Researcher: The surface to cover here belongs to a response regulator from Chitinolyticbacter. It has an acidic helix lined with glutamates, a histidine-bearing loop at one edge, and a lysine-proline-tyrosine-threonine loop at the other. The binder is an 84-residue minibinder that lays two helices across it. The sequences are these.

Target: MLTVLILEDHADLLECVAEELECLGHRPICSRTIDEARAQLAKHDDISVLITDLQLDGEMRGEAFALAAQAAHPGLRVVVTTGHSAEKLSEEGRRRFALLCKPYTFDALAQAIASPPPTPGMP

Starting binder: SEEEEEEEERERRREIIIFLLAMIMVNLPELFKLAIKLARADDPEDREEKLEKIINLIKRIIRLIMKFIKQLEALAEEEEEEEQ

Backbone model:
């Protein structure tokens, strides 16, 4: 069982992902804004995975947030979701994060979450 | 403005509908793959495992379908209200 923070600004998509995580035997923590996600990371020290949409509020802020979250929380694994190709993710993001392009199979989601977290801030 | 916010919300609903349909479509072929694996299974334990996976996948796809239908019903209600 993993504790997984989800950052998704669409409430119905957020519910969809949360329900799938519960089906897989994980504990979802839901957030719709970067501020909510940051507060949950500060409040819960057992969050091991962050799933964040790349586009938030119509802007591409998910990658910057994910980088900051990894810097503040060593060992945090990040899965980035996007409705478009990987071209929108920077080369650094592609090295640090797992990418889950929409639409995805349930197996692809499960695999992305189960992967060992990368080592943040590699020298 | 309030009008721009309402149009953005409708566009978000259309995006959610497309996402749910796409998720259904990409996960349906996984049932076909599991059915082939079941047909090729050699022993009863392997067959039972494959059956459980198929049933579980069907249930998860049904949840997606129900959410998709709910979004379509909400969209139809919004269009009805705009015409009135």

Modeller: Everything that follows, structures and gains, losses or ties alike, is calculated; none of it has been measured at the bench. In the starting model, binder helix 1 covers the loops. Arg12 and Ile16 rest on target His10, Phe19 lies on target Leu13 and Lys102, and Ala22, Met23 and Val26 line target Pro103. The Asn27 side chain hydrogen-bonds to the backbone of target Tyr104 and Phe106. Helix 2 faces the acidic helix: Arg60 pairs with target Glu20, Lys67 with target Glu15 and Glu19, and Leu57 and Leu64 pack against target Phe106.

Researcher: Take F19D/A22W first. In which direction does it push binding?

Modeller: Downward, and a long way, by prediction. Phe19 had covered target Leu13 and Lys102, and Ala22 had touched Pro103. With both replacements the model finds no dependable placement for the binder, so new contacts can't be read. One plausible inference is that bulky Trp22 crowds the helix against the proline loop, but the pair isn't separated. The starting design remains the working design.

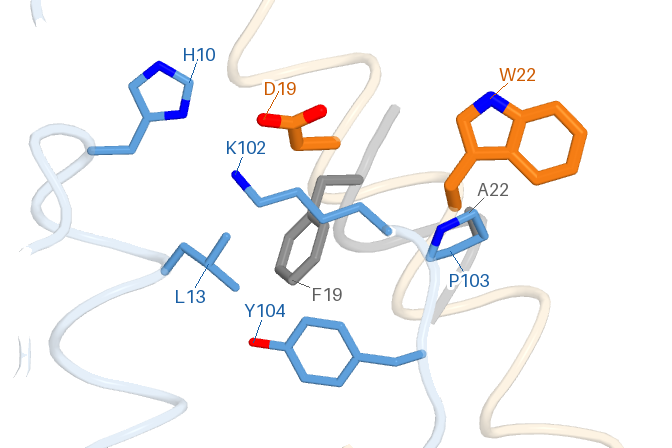
F19D/A22W, with the old side chains in gray, the new ones in orange and target residues His10, Leu13, Lys102, Pro103 and Tyr104 in blue. Throughout, dashed lines are the polar contacts of just the one model drawn; only those that persist from model to model count as bonds in the text.

Researcher: Would you expect R12F/I16L/F19Q/A74L to loosen this binder's hold on the target?

Modeller: No, the prediction is a plainly tighter hold. Phe12 packs on target Asp9 and His10, where Arg12 met only His10. Leu16 keeps His10 and trades Leu13 for Asp12. Gln19 gives up Phe19's packing for a hydrogen bond to Lys102. Residue 74 has no steady target contact before or after. The likely gain is a better match of aromatic to histidine and polar to lysine, though the four replacements can't be credited singly. All four carry forward.

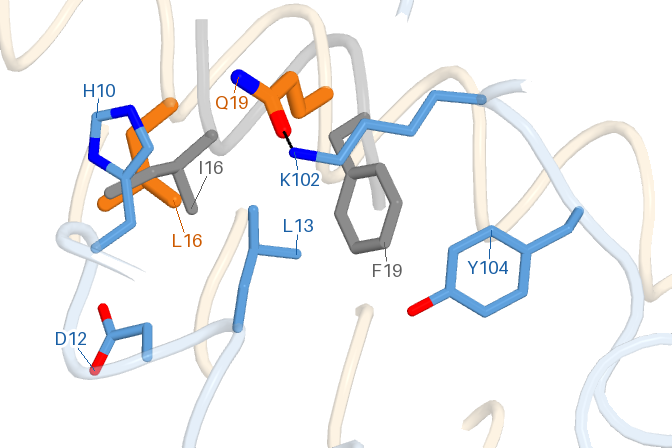
I16L and F19Q, shown with target residues His10, Asp12, Leu13, Lys102 and Tyr104.

Researcher: If F12L/E15L were made on that working design, would binding to the target suffer?

Modeller: Yes, severely, according to the model. Binder Phe12 and Glu15 both packed on target His10; with two leucines there, the predicted complex loses any reliable arrangement. Perhaps a flat ring and an acid suit the histidine better than two greasy branched chains, but which leucine does the harm is unresolved. The working design stays.

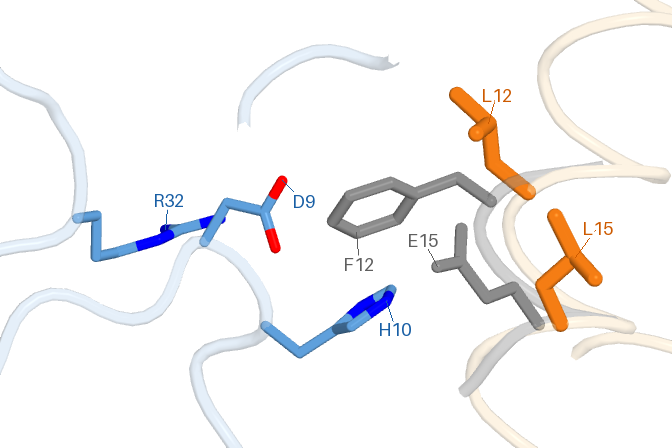
F12L/E15L, the variant laid onto the earlier design's pose, near target residues Asp9, His10 and Arg32.

Researcher: In which direction does F12N/M23F/E30Y/K67L push binding?

Modeller: Sharply downward, as predicted. Asn12 holds nothing steadily. Phe23 still covers Pro103 and Tyr104 but swaps Phe106 for Leu13 and Lys102, and Tyr30 leaves Thr105 to hydrogen-bond with target Asp107. Leu67 keeps only packing on Asp12, losing Lys67's salt bridges to target Asp12 and Glu15. That lost charge pairing is a reasonable suspect among four replacements. None is kept.

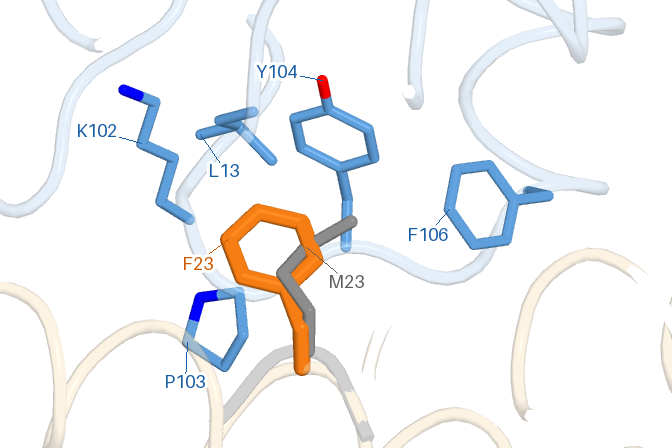
M23F beside target residues Leu13, Lys102, Pro103, Tyr104 and Phe106.

Researcher: Would you expect Q19Y/A22W to loosen the hold?

Modeller: Yes, the model expects it to loosen greatly. Tyr19 drops Gln19's hydrogen bond to Lys102 and finds no steady partner. Trp22 still sits on Pro103, as Ala22 did, yet Phe12 loses Asp9, Met23 loses Phe106 and Asn56 loses Cys23. Bulk near the proline loop may be disturbing its neighbours, an inference the pair can't settle. The working design is unchanged.

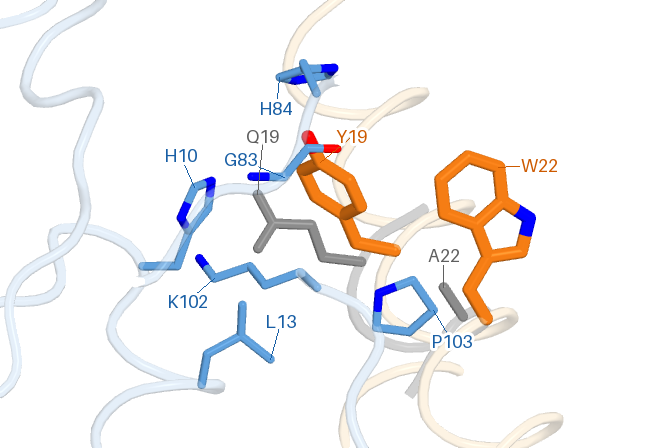
Q19Y/A22W with target residues His10, Leu13, Gly83, His84, Lys102 and Pro103.

Researcher: If F12S/L20M/A22W/N56F were made, would binding suffer?

Modeller: Yes, heavily, in the prediction. Ser12 only grazes His10 where Phe12 had packed well, probably because it is too small to cover it. Met20 makes a marginal touch on Cys16, Trp22 stays on Pro103 and Phe56 stays on Cys23. Elsewhere, Leu16 leaves His10 and Asn27 loses its hydrogen bond to the Tyr104 backbone. The blame is shared among four replacements, and the working design stands.

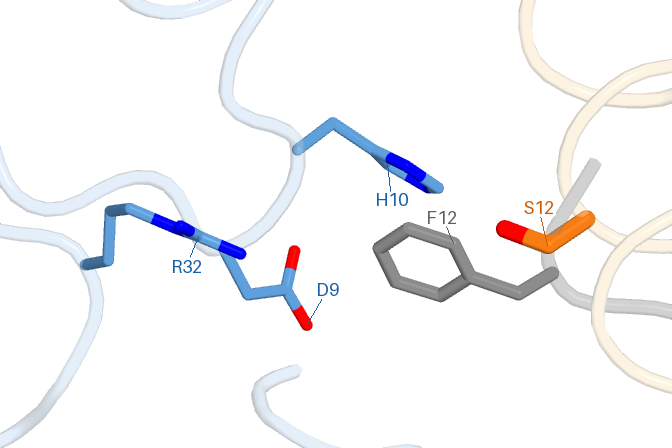
F12S with target residues Asp9, His10 and Arg32.

Researcher: In which direction does L20I/A22V push binding?

Modeller: Far downward, by prediction, and the whole binder shifts. Val22 touches Pro103 and Thr105, but Met23 and Val26 lose Pro103, and Gln19 exchanges Lys102 for the backbone of Tyr104. Residue 20 has no steady target contact either way. Even modest extra bulk at 22 might force that shift, though L20I could contribute. Neither replacement is adopted.

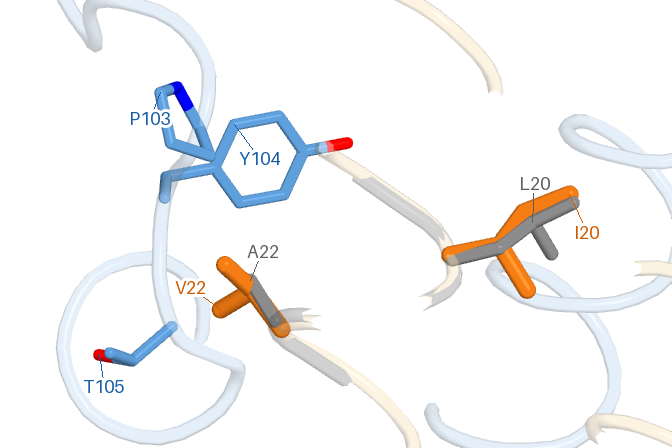
L20I/A22V, the old binder laid onto the new pose, around target residues Pro103, Tyr104 and Thr105.

Researcher: Would Q19N/V26I/N56T/L64I loosen the hold?

Modeller: Yes, by a large predicted margin. Asn19 packs on Leu13 instead of hydrogen-bonding to Lys102, possibly because its side chain is shorter. Ile26 loses Thr105, Thr56 loses Cys23, and Ile64 keeps Phe106 but not Cys16. Lys67 and Lys70 also lose salt bridges to target Asp12. Many small losses coincide, so no single culprit emerges, and the working design remains.

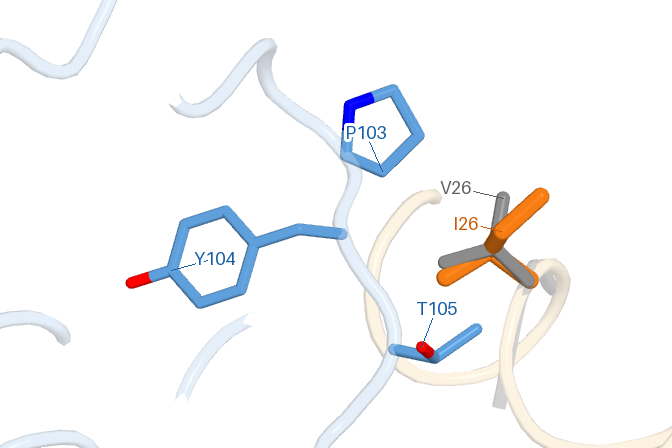
V26I against target residues Pro103, Tyr104 and Thr105.

Researcher: If F12Y/V26I/N27F/R60V were made, would binding suffer?

Modeller: Yes, very much so, in the model's estimate, which offers no trustworthy pose. What is at stake is clearer: Asn27's hydrogen bonds to the backbone of Tyr104 and Phe106, which a phenylalanine side chain cannot make, and Arg60's positive charge near Glu20, which valine lacks. Those are likely contributors, not proven ones. Tyr12's own effect stays hidden. The working design is kept.

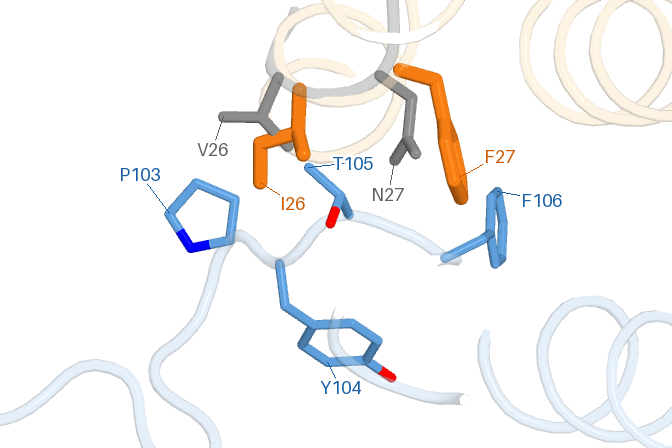
V26I and N27F, the variant laid onto the earlier design's pose, with target residues Pro103, Tyr104, Thr105 and Phe106.

Researcher: In which direction does L16I/L20Y/R63Y/K67E push binding?

Modeller: Strongly downward, as computed, again without a credible pose. Arg63 had paired with target Glu19, and Lys67 with target Asp12 and Glu15. Glu67 puts a negative charge where the target is already negative, so repulsion is a natural inference, though the other three replacements share the result. Nothing carries forward.

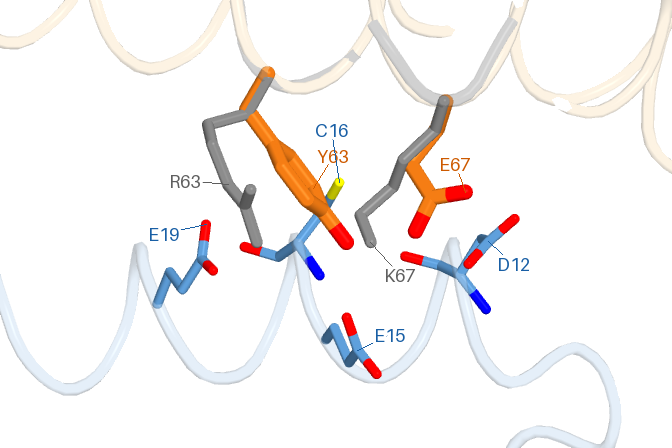
R63Y and K67E, the variant laid onto the earlier design's pose, with target residues Asp12, Glu15, Cys16 and Glu19.

Researcher: Would you expect E15D/A22G to loosen the hold?

Modeller: No, it is predicted to tighten it plainly. Asp15 hydrogen-bonds to target His10, where Glu15 only packed. Gly22 hardly meets Pro103, giving up most of Ala22's contact. The new polar bond and the extra room beside the proline may both help, but they arrive together. Both replacements join the working design.

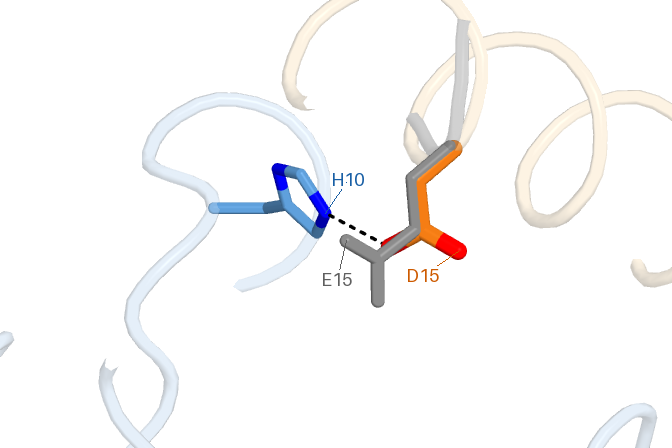
E15D beside target residue His10.

Researcher: If R60K/K67R were made on this updated design, would binding suffer?

Modeller: No, it should hold about steady, by prediction. Lys60 keeps the salt bridge to Glu20 and the packing on Phe106. Arg67 keeps target Asp12, Glu15 and Cys16 and adds Glu19. Met23 loses Phe106 and Asn56 loses Cys23, while Leu57 gains Phe106. Preserved positive charge probably explains the tie. The working design stays as it was.

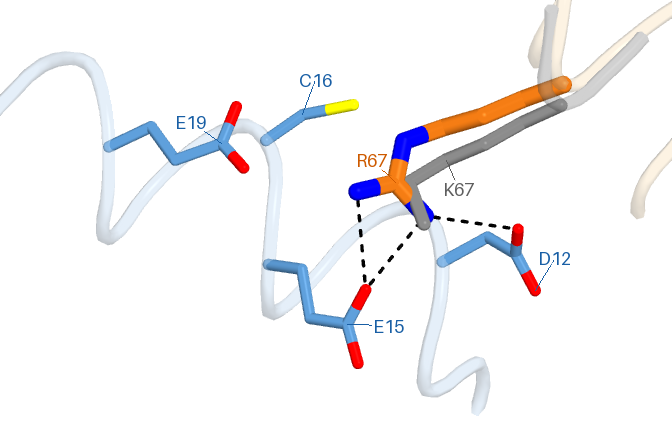
K67R with target residues Asp12, Glu15, Cys16 and Glu19.

Researcher: In which direction does N27Q/R60K push binding?

Modeller: Nowhere much; the prediction stays level. Gln27 retains the hydrogen bonds to the backbone of Tyr104 and Phe106 and the packing on Thr105, and Lys60 retains Glu20. Both swaps keep the chemistry they replace, which likely accounts for the tie despite small shifts elsewhere. Neither is carried forward.

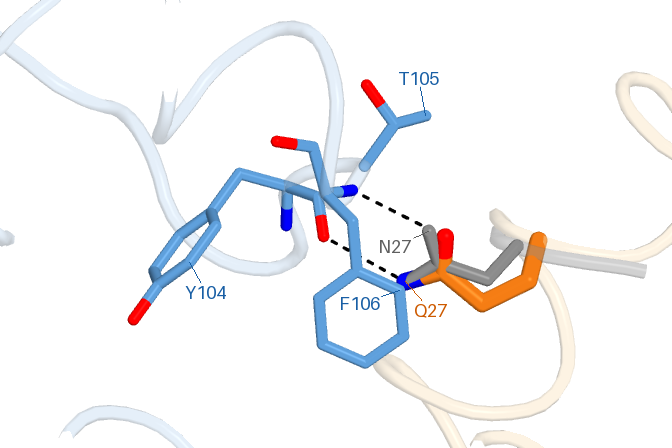
N27Q with target residues Tyr104, Thr105 and Phe106.

Researcher: Would L16F/Q19L/V26L/R60Q loosen the hold?

Modeller: Yes, plainly, though the predicted drop isn't among the largest. Phe16 moves off His10 onto Leu13 and Cys16, and Asp15 loses its hydrogen bond to His10. Leu19 packs on Lys102 and Pro103 without a hydrogen bond, and Gln60 has no charge to pair with Glu20. Leu26 keeps all of Val26's contacts. Lost polar pairing is the likelier cause, but it isn't isolated. The working design stands.

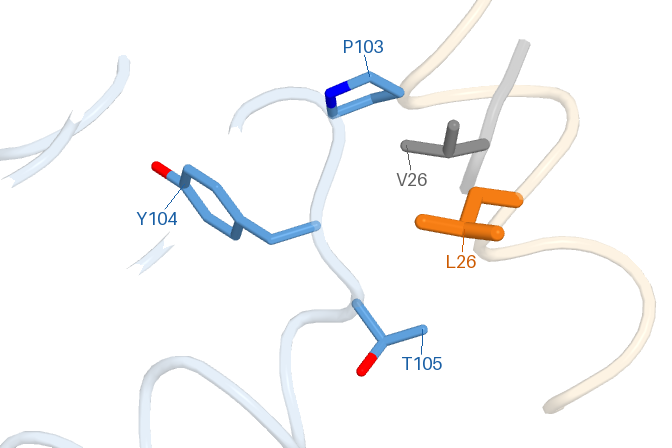
V26L with target residues Pro103, Tyr104 and Thr105.

Researcher: If N27S/E30Y/R60K/R63F were made, would binding suffer?

Modeller: Yes, badly, and the model can't place this variant with confidence. Arg63 had bridged target Glu15 and Glu19; uncharged Phe63 cannot, which may matter much. Ser27 and Tyr30 also replace residues that touched the threonine loop, so the fault can't be assigned. The working design is retained.

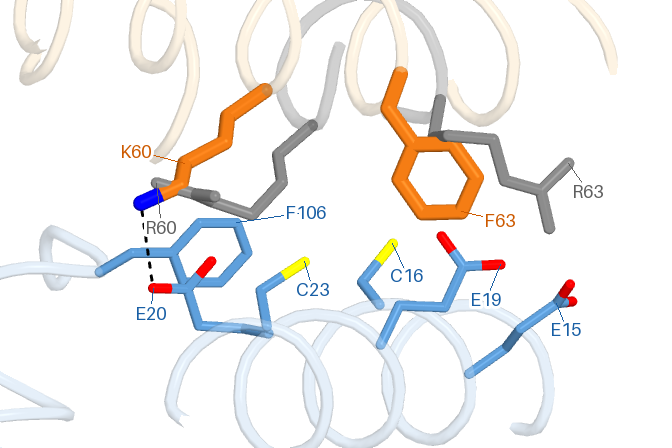
R60K and R63F, with target residues Glu15, Cys16, Glu19, Glu20, Cys23 and Phe106.

Researcher: In which direction does E30D/K67R push binding?

Modeller: Downward, plainly, by prediction. Arg67 still bridges target Asp12, Glu15 and Glu19. Asp30 no longer packs on Thr105 and sits near the like-charged Asp107, and Asn27 loses the Tyr104 backbone. Asp30's shorter side chain may be the weak point, since K67R also appears in a variant that holds level, but that is not a clean test. Neither replacement stays.

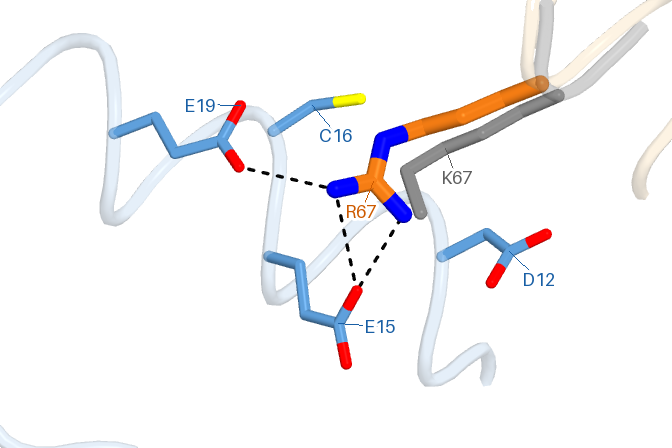
K67R with target residues Asp12, Glu15, Cys16 and Glu19.

Researcher: Would A39L/N56Q loosen the hold?

Modeller: No, the predicted hold is essentially unchanged. Gln56 packs on target Cys23 just as Asn56 did, and residue 39 has no steady target contact in either form. Similar polar side chains probably serve equally at 56. The working design is left alone.

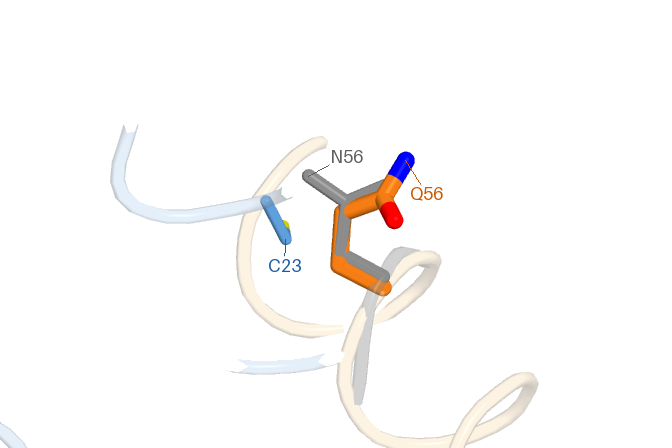
N56Q beside target residue Cys23.

Researcher: Which design leads overall, then?

Modeller: The one carrying R12F, E15D, I16L, F19Q, A22G and A74L, predicted to bind better than the start.

Final binder: SEEEEEEEEREFRRDLIIQLLGMIMVNLPELFKLAIKLARADDPEDREEKLEKIINLIKRIIRLIMKFIKQLELLAEEEEEEEQ

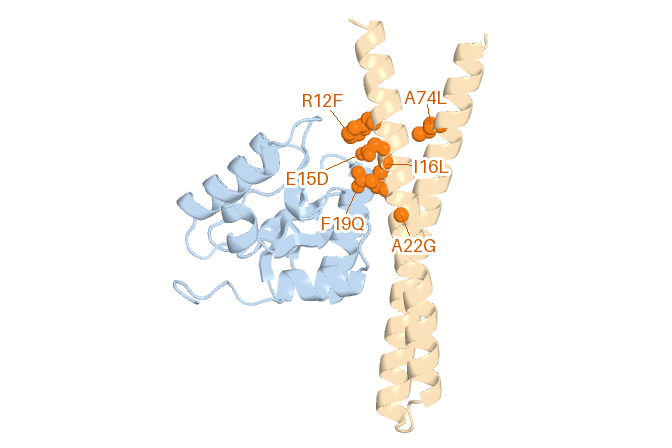
The whole final complex, target in pale blue and binder in pale orange, with the side chains that differ from the start as orange spheres.

Researcher: What does this target want from a binder?

Modeller: The predictions favor an aromatic Phe12 and an acidic Asp15 over target His10, with Leu16 beside them. They favor Gln19 for Lys102, and very little bulk at 22: every variant with tryptophan or valine there fares far worse, though always in company. Met23 and Val26 should stay to cover the proline-tyrosine loop, and 27 needs an amide side chain, Asn or Gln, to reach the backbone. Glu30 looks safer than Asp or Tyr.

On helix 2, positive charge belongs at 60, 63 and 67, facing the target's acids; Lys and Arg look interchangeable at 60 and probably at 67, while 63 has been tried only as Arg, Tyr or Phe. Asn or Gln suits 56, and Leu64 is best left in place. What to avoid is acid or grease where those positive charges sit, and added bulk against Pro103. Most of these lessons come from combined replacements, so they are leanings to test singly, not rules.